# Side-chain recognition between a minibinder and a putative DNA glycosylase

The target is the putative 3-methyladenine DNA glycosylase of Bradyrhizobium diazoefficiens.

Target sequence: MAPTSKTSPPRLGKPLKRAFFGRSVREVAHDLIGATMLVDGVGGLIVEVEAYHHTEPAAHSYNGPTPRNHVMFGPPGFAYVYRSYGIHWCVNFVCEAEGSAAAVLIRALEPTHGIAAMRRRRHLQDVHALCSGPGKLTEALGITIAHNALPLDRPPIALHARTEDLEVATGIRIGITKAVELPWRYGVKGSKFLSKPFPK

Starting minibinder sequence: REFNLNVDDFKSADDFMDDLVEYLKESGVSEKELDRNRERFKGNKNEKRKEYLVRKYLRRIAEQAAEGEEVLKGMTDDQAERFLDDMVDDL

Folding the sequences together gives this model.
């Protein structure tokens, strides 16, 4: 696996198990920053996420279960993948006790593994543009509807805990029109791989 | 009216963007945000990338139309803004 232009990939931390996701969605979101996400060995560091909870109106689950969102209402530790406006896939990790319908949206990665495959899938070379948005990272990692409802602790999906202390920035979420005041967007402070910078 | 979804039937990436913006305006989407994304797209100099993206997005929309899902019909201002932002940010 080729590293980014200047460094080797970071060492992988411990695998994240189902219990990791059984916690509060805000705690999971915070602790996911700096973790590594791989799909069939392709992926990188999670640098930006957003939390959603059924009690606030921006969540897909706010008005109860539907055929599209039923995965959110299931047990924690599973992927929820949906097609945004018919154009790209978004991947979410279901959190909290079954029925809580809380999830973390993965918004951006710093590429570390399988960068050649990402470049091929994305049809571009700039490492900063491979995974700097929710539709970009799913295209780069080859995530589609086939990954919906898959467990996060078994192939093809692998998640590894962060191995470094890092500063987590918090801000308002992007691209929503309801509950816009909630500071449930988390990211690596100062990362060049964010989809959108955090205000300083 | 229907937007032309034929991936082989556009003259240039910039013409496609003009056509898409005009279609969305006729459907009632806010003009200001559409014009901003048109300008961002047309200002990008990577013509090969622009053409690739137009074909990629057209194919995705056409596939869903064939499944009975009309992606472009009835977009709210927020949906259209997000759609165009995602497309233009993908340059």

All structures and outcomes described here are computed predictions, and none comes from an experiment.

## F83V and D86F

The first candidate carries F83V and D86F in the binder's helix 4 and is predicted to be tolerated, faring about as well as the start. Valine keeps the contact that Phe83 makes with target Ile87. Phenylalanine at 86 lies against target His88, as the aspartate does, and also reaches Ile87, while binder Asp89 loses a hydrogen bond to target Lys136. Gains and losses may cancel, and the starting design remains the current lead.

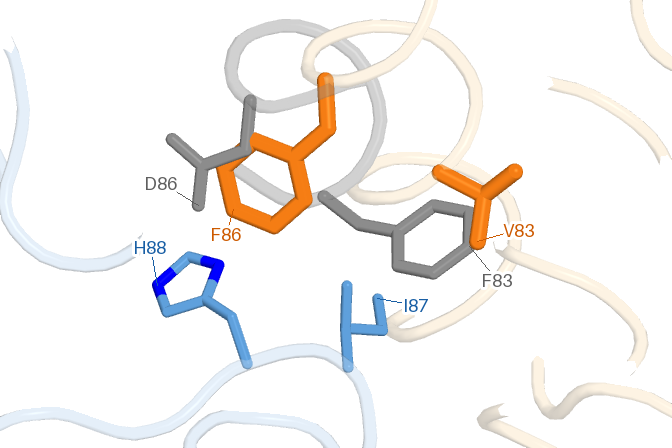
F83V and D86F beside target Ile87 and His88, with old side chains in gray, new ones in orange and target residues in blue. Here and below, any dashes link polar atoms that lie close in one sampled model; the description keeps to bonds found in a majority of the models.

## I61L and Q64A

Together, I61L and Q64A in helix 3 are predicted to be advantageous. Ile61 has no lasting contact, whereas leucine, which branches farther from the backbone, meets target Gly86 and Ile87. Alanine at 64 gives up the glutamine's contact with Gly86 but stays against target Arg83. The pair may seat the helix more snugly, though their contributions cannot be separated. Both mutations enter the current lead.

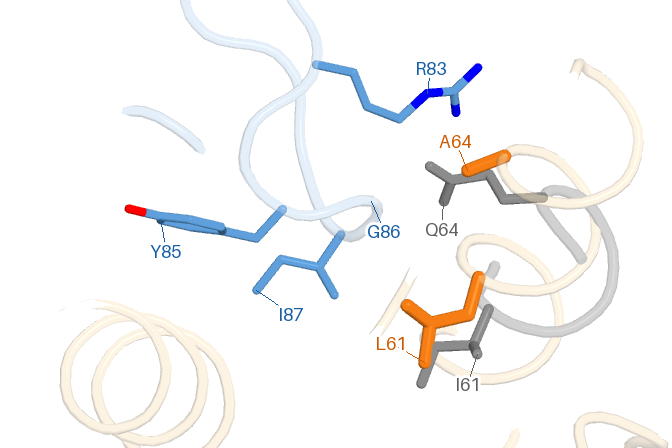
I61L and Q64A with target Arg83, Tyr85, Gly86 and Ile87.

## R82V and D90N

In helix 4, R82V with D90N is predicted to be severely damaging. Arg82 hydrogen-bonds to target Tyr85 and the Gly175 backbone, and the short, nonpolar valine holds neither. Asparagine at 90 touches target Leu124 but reduces the salt bridge with target Arg122 to a hydrogen bond. The binder shifts, and either polar loss could be responsible.

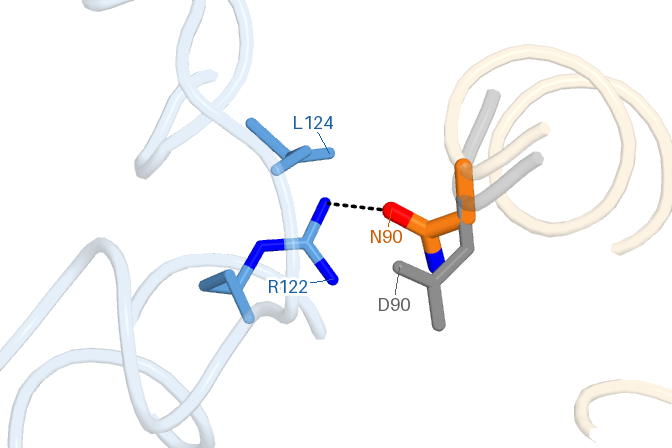
D90N near target Arg122 and Leu124, with the old binder laid onto the new pose.

## Y52T and Y57W

The helix 3 mutations Y52T and Y57W are predicted to be strongly damaging. Tyr52 rests on target His123, a contact the smaller threonine cannot sustain. Tryptophan at 57 still meets target Ile87, but the binder moves and its Arg60 stops packing there. A missing ring at one position, an oversized ring at the other, or both may explain the result.

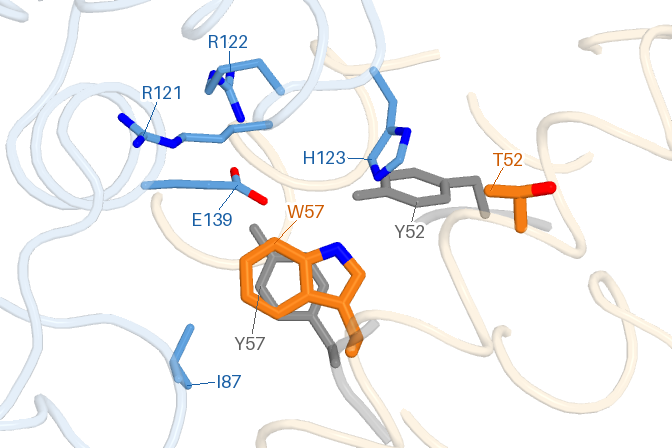
Y52T and Y57W among target Ile87, Arg122, His123 and Glu139.

## Y52R and A64R

Placing arginines in helix 3 through Y52R and A64R is predicted to be highly damaging. In the current lead, Tyr52 lies against target His123 and Ala64 against target Arg83. The candidate cannot be placed reliably on the target, so its contacts are unknown. Repulsion from target Arg83 and Arg122 is a plausible cause.

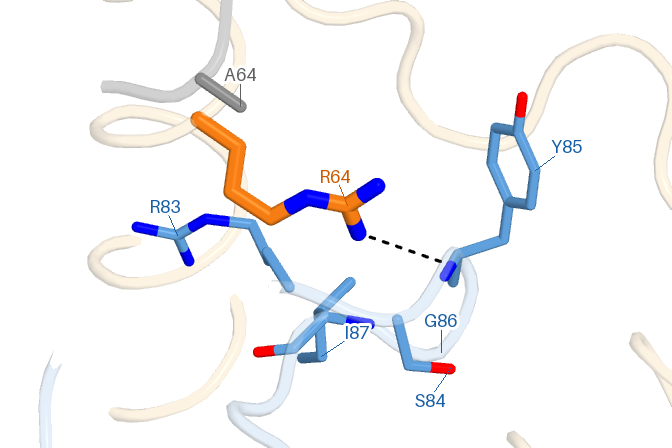
A64R and the target segment from Arg83 to Ile87.

## E2K

The single mutation E2K, in a loop at the binder's amino terminus, is predicted to be advantageous. Neither glutamate nor lysine makes a lasting contact here, so local contacts do not explain the gain. The binder does settle differently: its Leu72 forms a backbone-to-backbone hydrogen bond with target Tyr85, and its Leu72 and Met75 close on target Ile87. This engagement of the loop between helices 3 and 4 may be what helps. E2K joins the current lead.

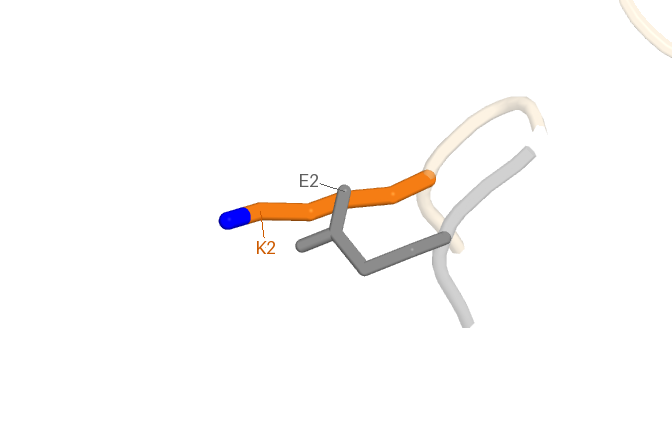
E2K, with no target residue near enough to be drawn.

## Y52W and L61W

A candidate with Y52W and L61W in helix 3 is predicted to be damaging. Trp52 keeps the tyrosine's packing and hydrogen bond with target His123 and also meets Arg122. Trp61 extends the leucine's contact with target Gly86 to Ile87 and bonds to the Tyr85 backbone. However, binder Leu72 loses its own bond to Tyr85, and both it and Met75 leave Ile87. The larger rings appear to gain contacts at the loop's expense.

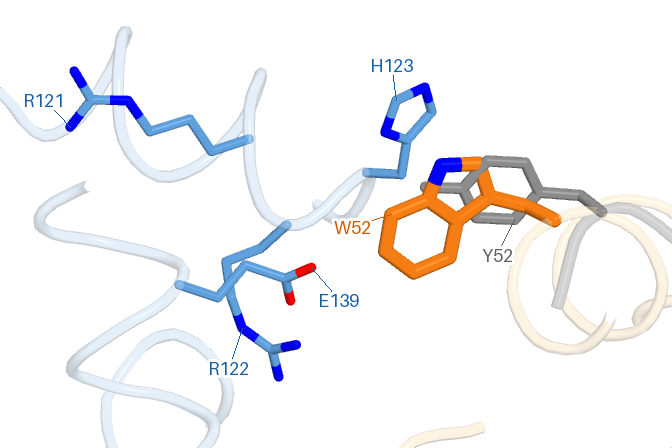
Y52W alongside target Arg121, Arg122, His123 and Glu139.

## R49T and E67D

R49T and E67D, both in helix 3, are predicted to be tolerated, with no clear change. Threonine drops the hydrogen bond from Arg49 to the backbone of target His123, while aspartate at 67 preserves the salt bridge with target Arg83. A shorter acid seems sufficient, but neither mutation is carried forward.

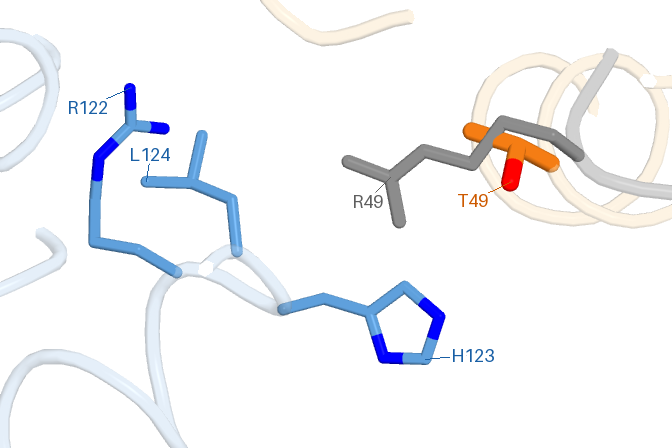
R49T next to target Arg122, His123 and Leu124.

## K56N and G74M

Combining K56N in helix 3 with G74M in the following loop is predicted to be severely damaging. Lys56 sits near the like charge of target Arg122 but forms a salt bridge with target Glu139, which asparagine only grazes. Methionine makes fuller contact with target Tyr85 than glycine does, yet the binder shifts and its Arg60 also loses its bridge to Glu139. Lost charge pairing may be the cost, or the loop may need glycine's flexibility.

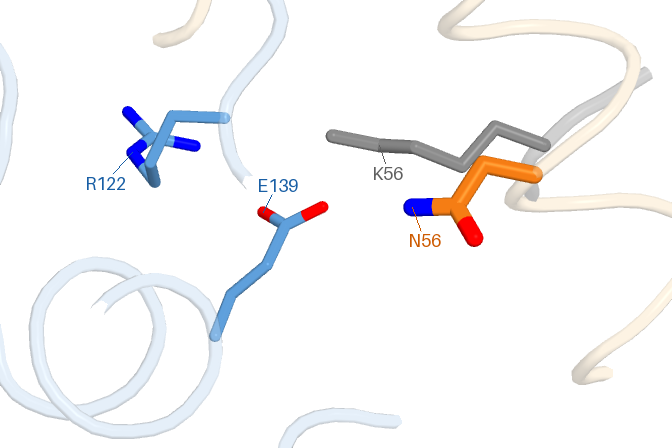
K56N with target Arg122 and Glu139.

## R49S

On its own, R49S in helix 3 is predicted to be tolerated and essentially neutral. Serine loses the arginine's hydrogen bond to the target His123 backbone, which suggests, as R49T does, that this bond matters little. Binder Leu72 and Met75 also slip off target Ile87 without evident net cost, while the Leu72 backbone bond survives. The current lead keeps Arg49.

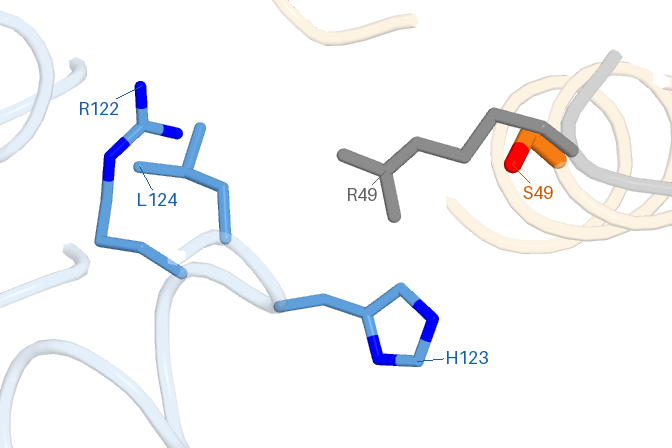
R49S beside target Arg122, His123 and Leu124.

## A64H and K73L

A64H in helix 3, paired with K73L in the adjoining loop, is predicted to be strongly damaging. Histidine adds target Gly86 to the alanine's contact with Arg83, while leucine loses the lysine's faint touch on target Tyr85. The binder moves, and its Glu67 and Glu69 lose their salt bridges to Arg83. Bulk at 64 may displace these acids, although K73L could contribute.

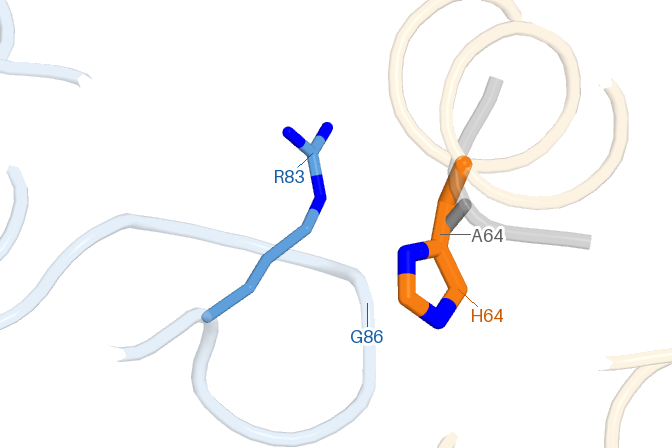
A64H near target Arg83 and Gly86.

## L61K and F83V

With L61K in helix 3 and F83V in helix 4, the change is predicted to be highly damaging. Lysine abandons the leucine's contact with target Gly86, whereas valine retains target Ile87 and adds Tyr85. Binder Arg60 loses its bonds to the Ile87 backbone and target Glu139. Suspicion falls on the new charge at 61, since F83V is tolerated in the first candidate, but that comparison involves another partner mutation and an earlier lead.

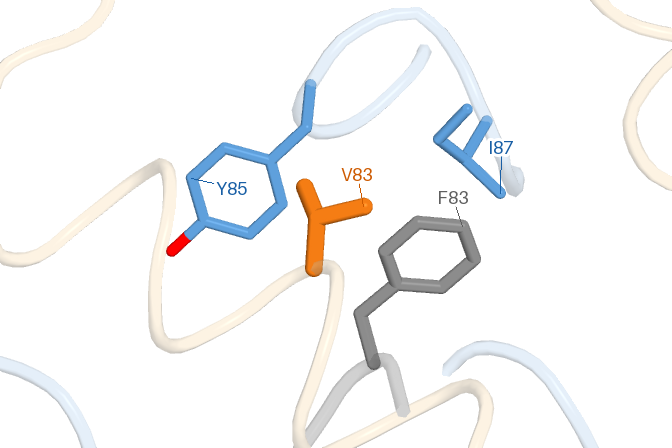
F83V with target Tyr85 and Ile87.

## G74E and Q79E

Introducing acids by G74E in the loop and Q79E in helix 4 is predicted to be severely damaging. Glu74 loses the glycine's slight contact with target Tyr85, and Glu79 stays against that ring without the glutamine's hydrogen bond. Binder Tyr57, Leu61 and Ala64 also lose their packing, so the disturbance reaches helix 3. The surroundings of Tyr85 may accommodate added charge poorly.

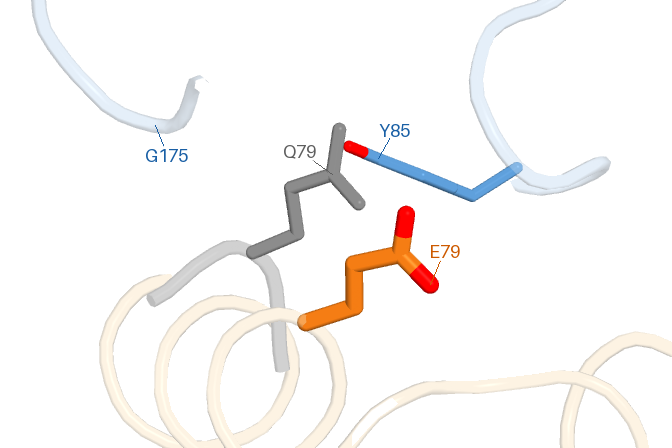
Q79E beside target Tyr85 and Gly175.

## L61H and Q79L

L61H in helix 3 and Q79L in helix 4 are jointly predicted to be very damaging. Histidine only brushes target Gly86, where Leu61 fits closely. Leucine at 79 still touches target Tyr85, but its side chain cannot form the glutamine's hydrogen bond. As the binder shifts, its Leu72 loses the backbone bond to Tyr85, suggesting that polar and nonpolar groups each have their place along this target loop.

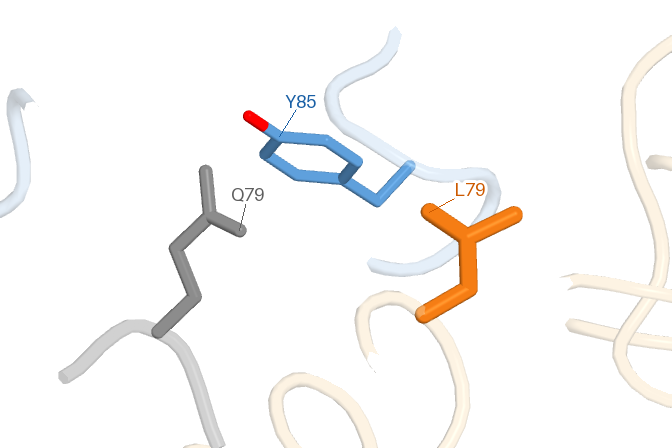
Q79L and target Tyr85, with the old binder superimposed on the new pose.

## R60Y and D78M

Making R60Y in helix 3 together with D78M in helix 4 is predicted to be strongly damaging. Arg60 bonds to the backbone of target Ile87 and pairs with target Glu139, whereas tyrosine simply lies against Ile87 and His88. Methionine trades the aspartate's hydrogen bond to the target Gly175 backbone for contact with Thr177. The pose changes, and packing appears to be a poor substitute for these polar links.

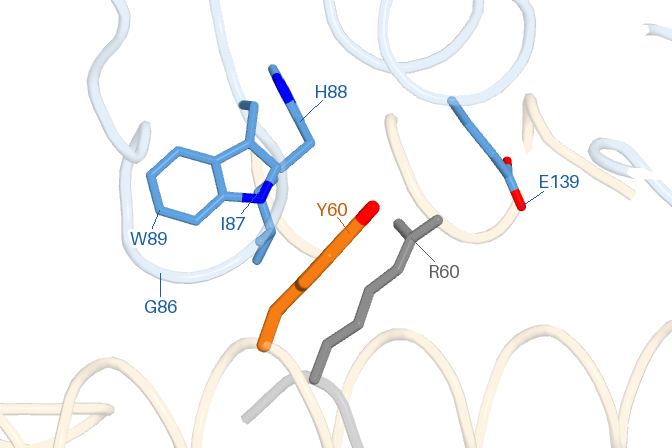
R60Y among target Gly86, Ile87, His88, Trp89 and Glu139.

## V71F and Q79L

The loop mutation V71F, combined with Q79L in helix 4, is predicted to be highly damaging. Val71 only skims target Tyr85 and Gly86, while phenylalanine presses on both and on Arg83. Meanwhile binder Glu69 parts from Arg83, and positions 72 and 79 lose their hydrogen bonds to Tyr85. Both candidates containing Q79L fare badly, which casts doubt on it without isolating its effect.

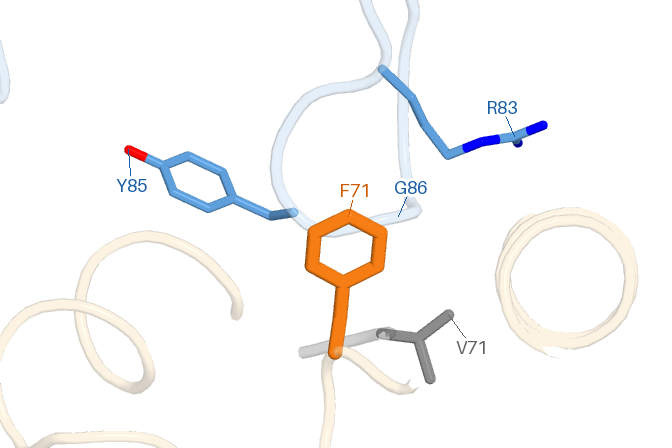
V71F with target Arg83, Tyr85 and Gly86.

## E47K and R82E

The charge reversals E47K in helix 3 and R82E in helix 4 are predicted to be slightly advantageous. Position 47 has no persistent target contact before or after. In the current lead, Arg82 touches target Ile174 but lies near the positive Arg107, and glutamate turns that repulsion into a salt bridge. This is a plausible source of the small gain, though an indirect effect of E47K remains possible. Both mutations pass into the current lead.

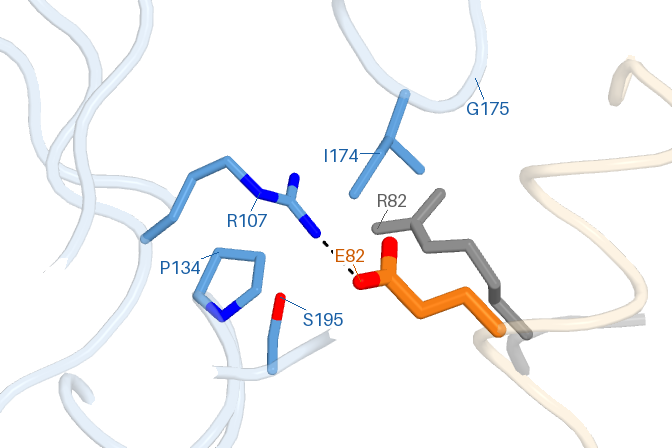
R82E near target Arg107, Pro134, Ile174, Gly175 and Ser195.

## A64Y and Q79D

A64Y in helix 3 with Q79D in helix 4 is predicted to be damaging. Tyrosine spreads beyond the alanine's contact with target Arg83 to Tyr85 and Gly86. Aspartate keeps the hydrogen bond to Tyr85 but, being shorter than glutamine, no longer reaches target Gly175. Binder Glu69 leaves Arg83 and binder Leu72 loses its backbone bond, losses that apparently outweigh new salt bridges to target Lys136 and Lys196.

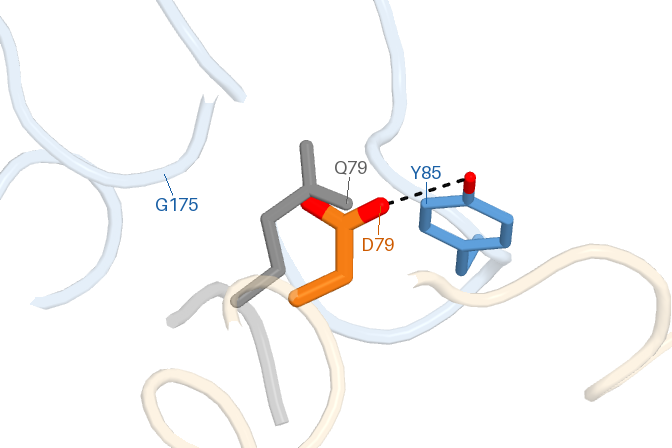
Q79D alongside target Tyr85 and Gly175.

## F83Y

Adding a hydroxyl in helix 4 through F83Y is predicted to be damaging. Either ring rests on target Ile87 and no contact is lost, so the contacts leave the result unexplained. One possibility is the cost of placing a polar group in nonpolar surroundings. The current lead keeps Phe83.

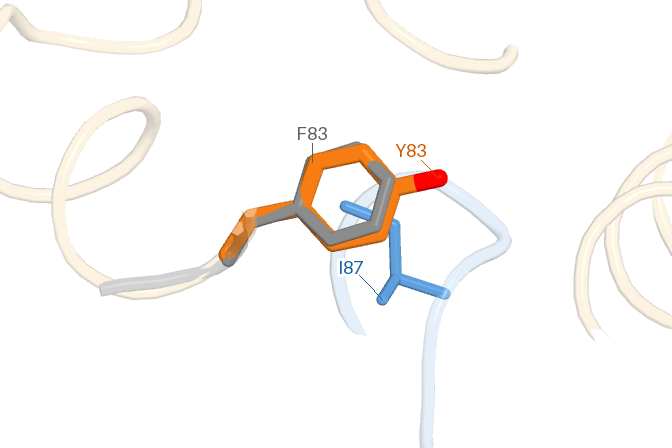
F83Y next to target Ile87.

## The resulting design

The best design carries E2K, E47K, I61L, Q64A and R82E, a combination predicted to be strongly advantageous relative to the start.

Final sequence: RKFNLNVDDFKSADDFMDDLVEYLKESGVSEKELDRNRERFKGNKNKKRKEYLVRKYLRRLAEAAAEGEEVLKGMTDDQAEEFLDDMVDDL

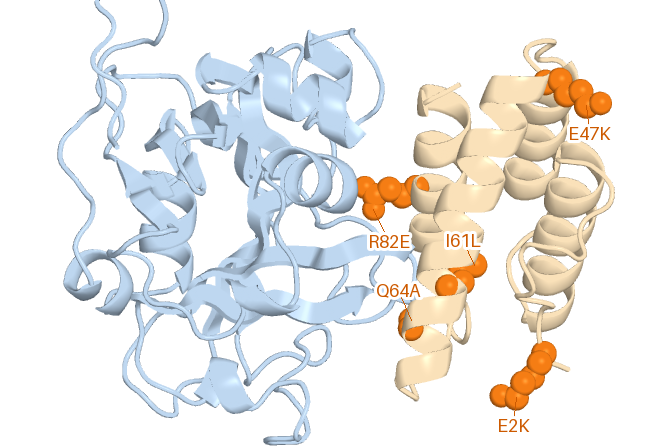
The whole final complex, with the target in pale blue, the binder in pale orange and side chains that differ from the start as orange spheres.

## What this target wants from a binder

The predictions favor a close, largely nonpolar fit around target Tyr85, Gly86 and Ile87, supplied by binder Tyr57, Leu61 and Phe83 and by the loop from Val71 to Met75. They favor leucine at 61, a small residue at 64 and glycine at 74, although these preferences rest on paired mutations. Hydrogen bonds complete the fit: the binder's Leu72 backbone meets that of Tyr85, and its long, neutral Gln79 spans Tyr85 and target Gly175.

Around this center, the favored design matches charges. Binder Glu63, Glu67 and Glu69 face target Arg83, and binder Lys56 and Arg60 face target Glu139. On helix 4, Glu82, Asp86 and Asp90 pair with target Arg107, Lys136 and Arg122, respectively. The binder's aromatic Tyr52 covers target His123, while nearby position 49 accepts small polar residues.

The predictions disfavor candidates that add bulk at binder positions 61, 64 or 71, put positive charge at 61 or 64, remove it from 56 or 60, replace Gln79, or add a hydroxyl to Phe83. Larger side chains often gain local contacts while established hydrogen bonds and salt bridges disappear elsewhere, and even a distant mutation can alter the modelled pose, so each change is best judged across the whole interface.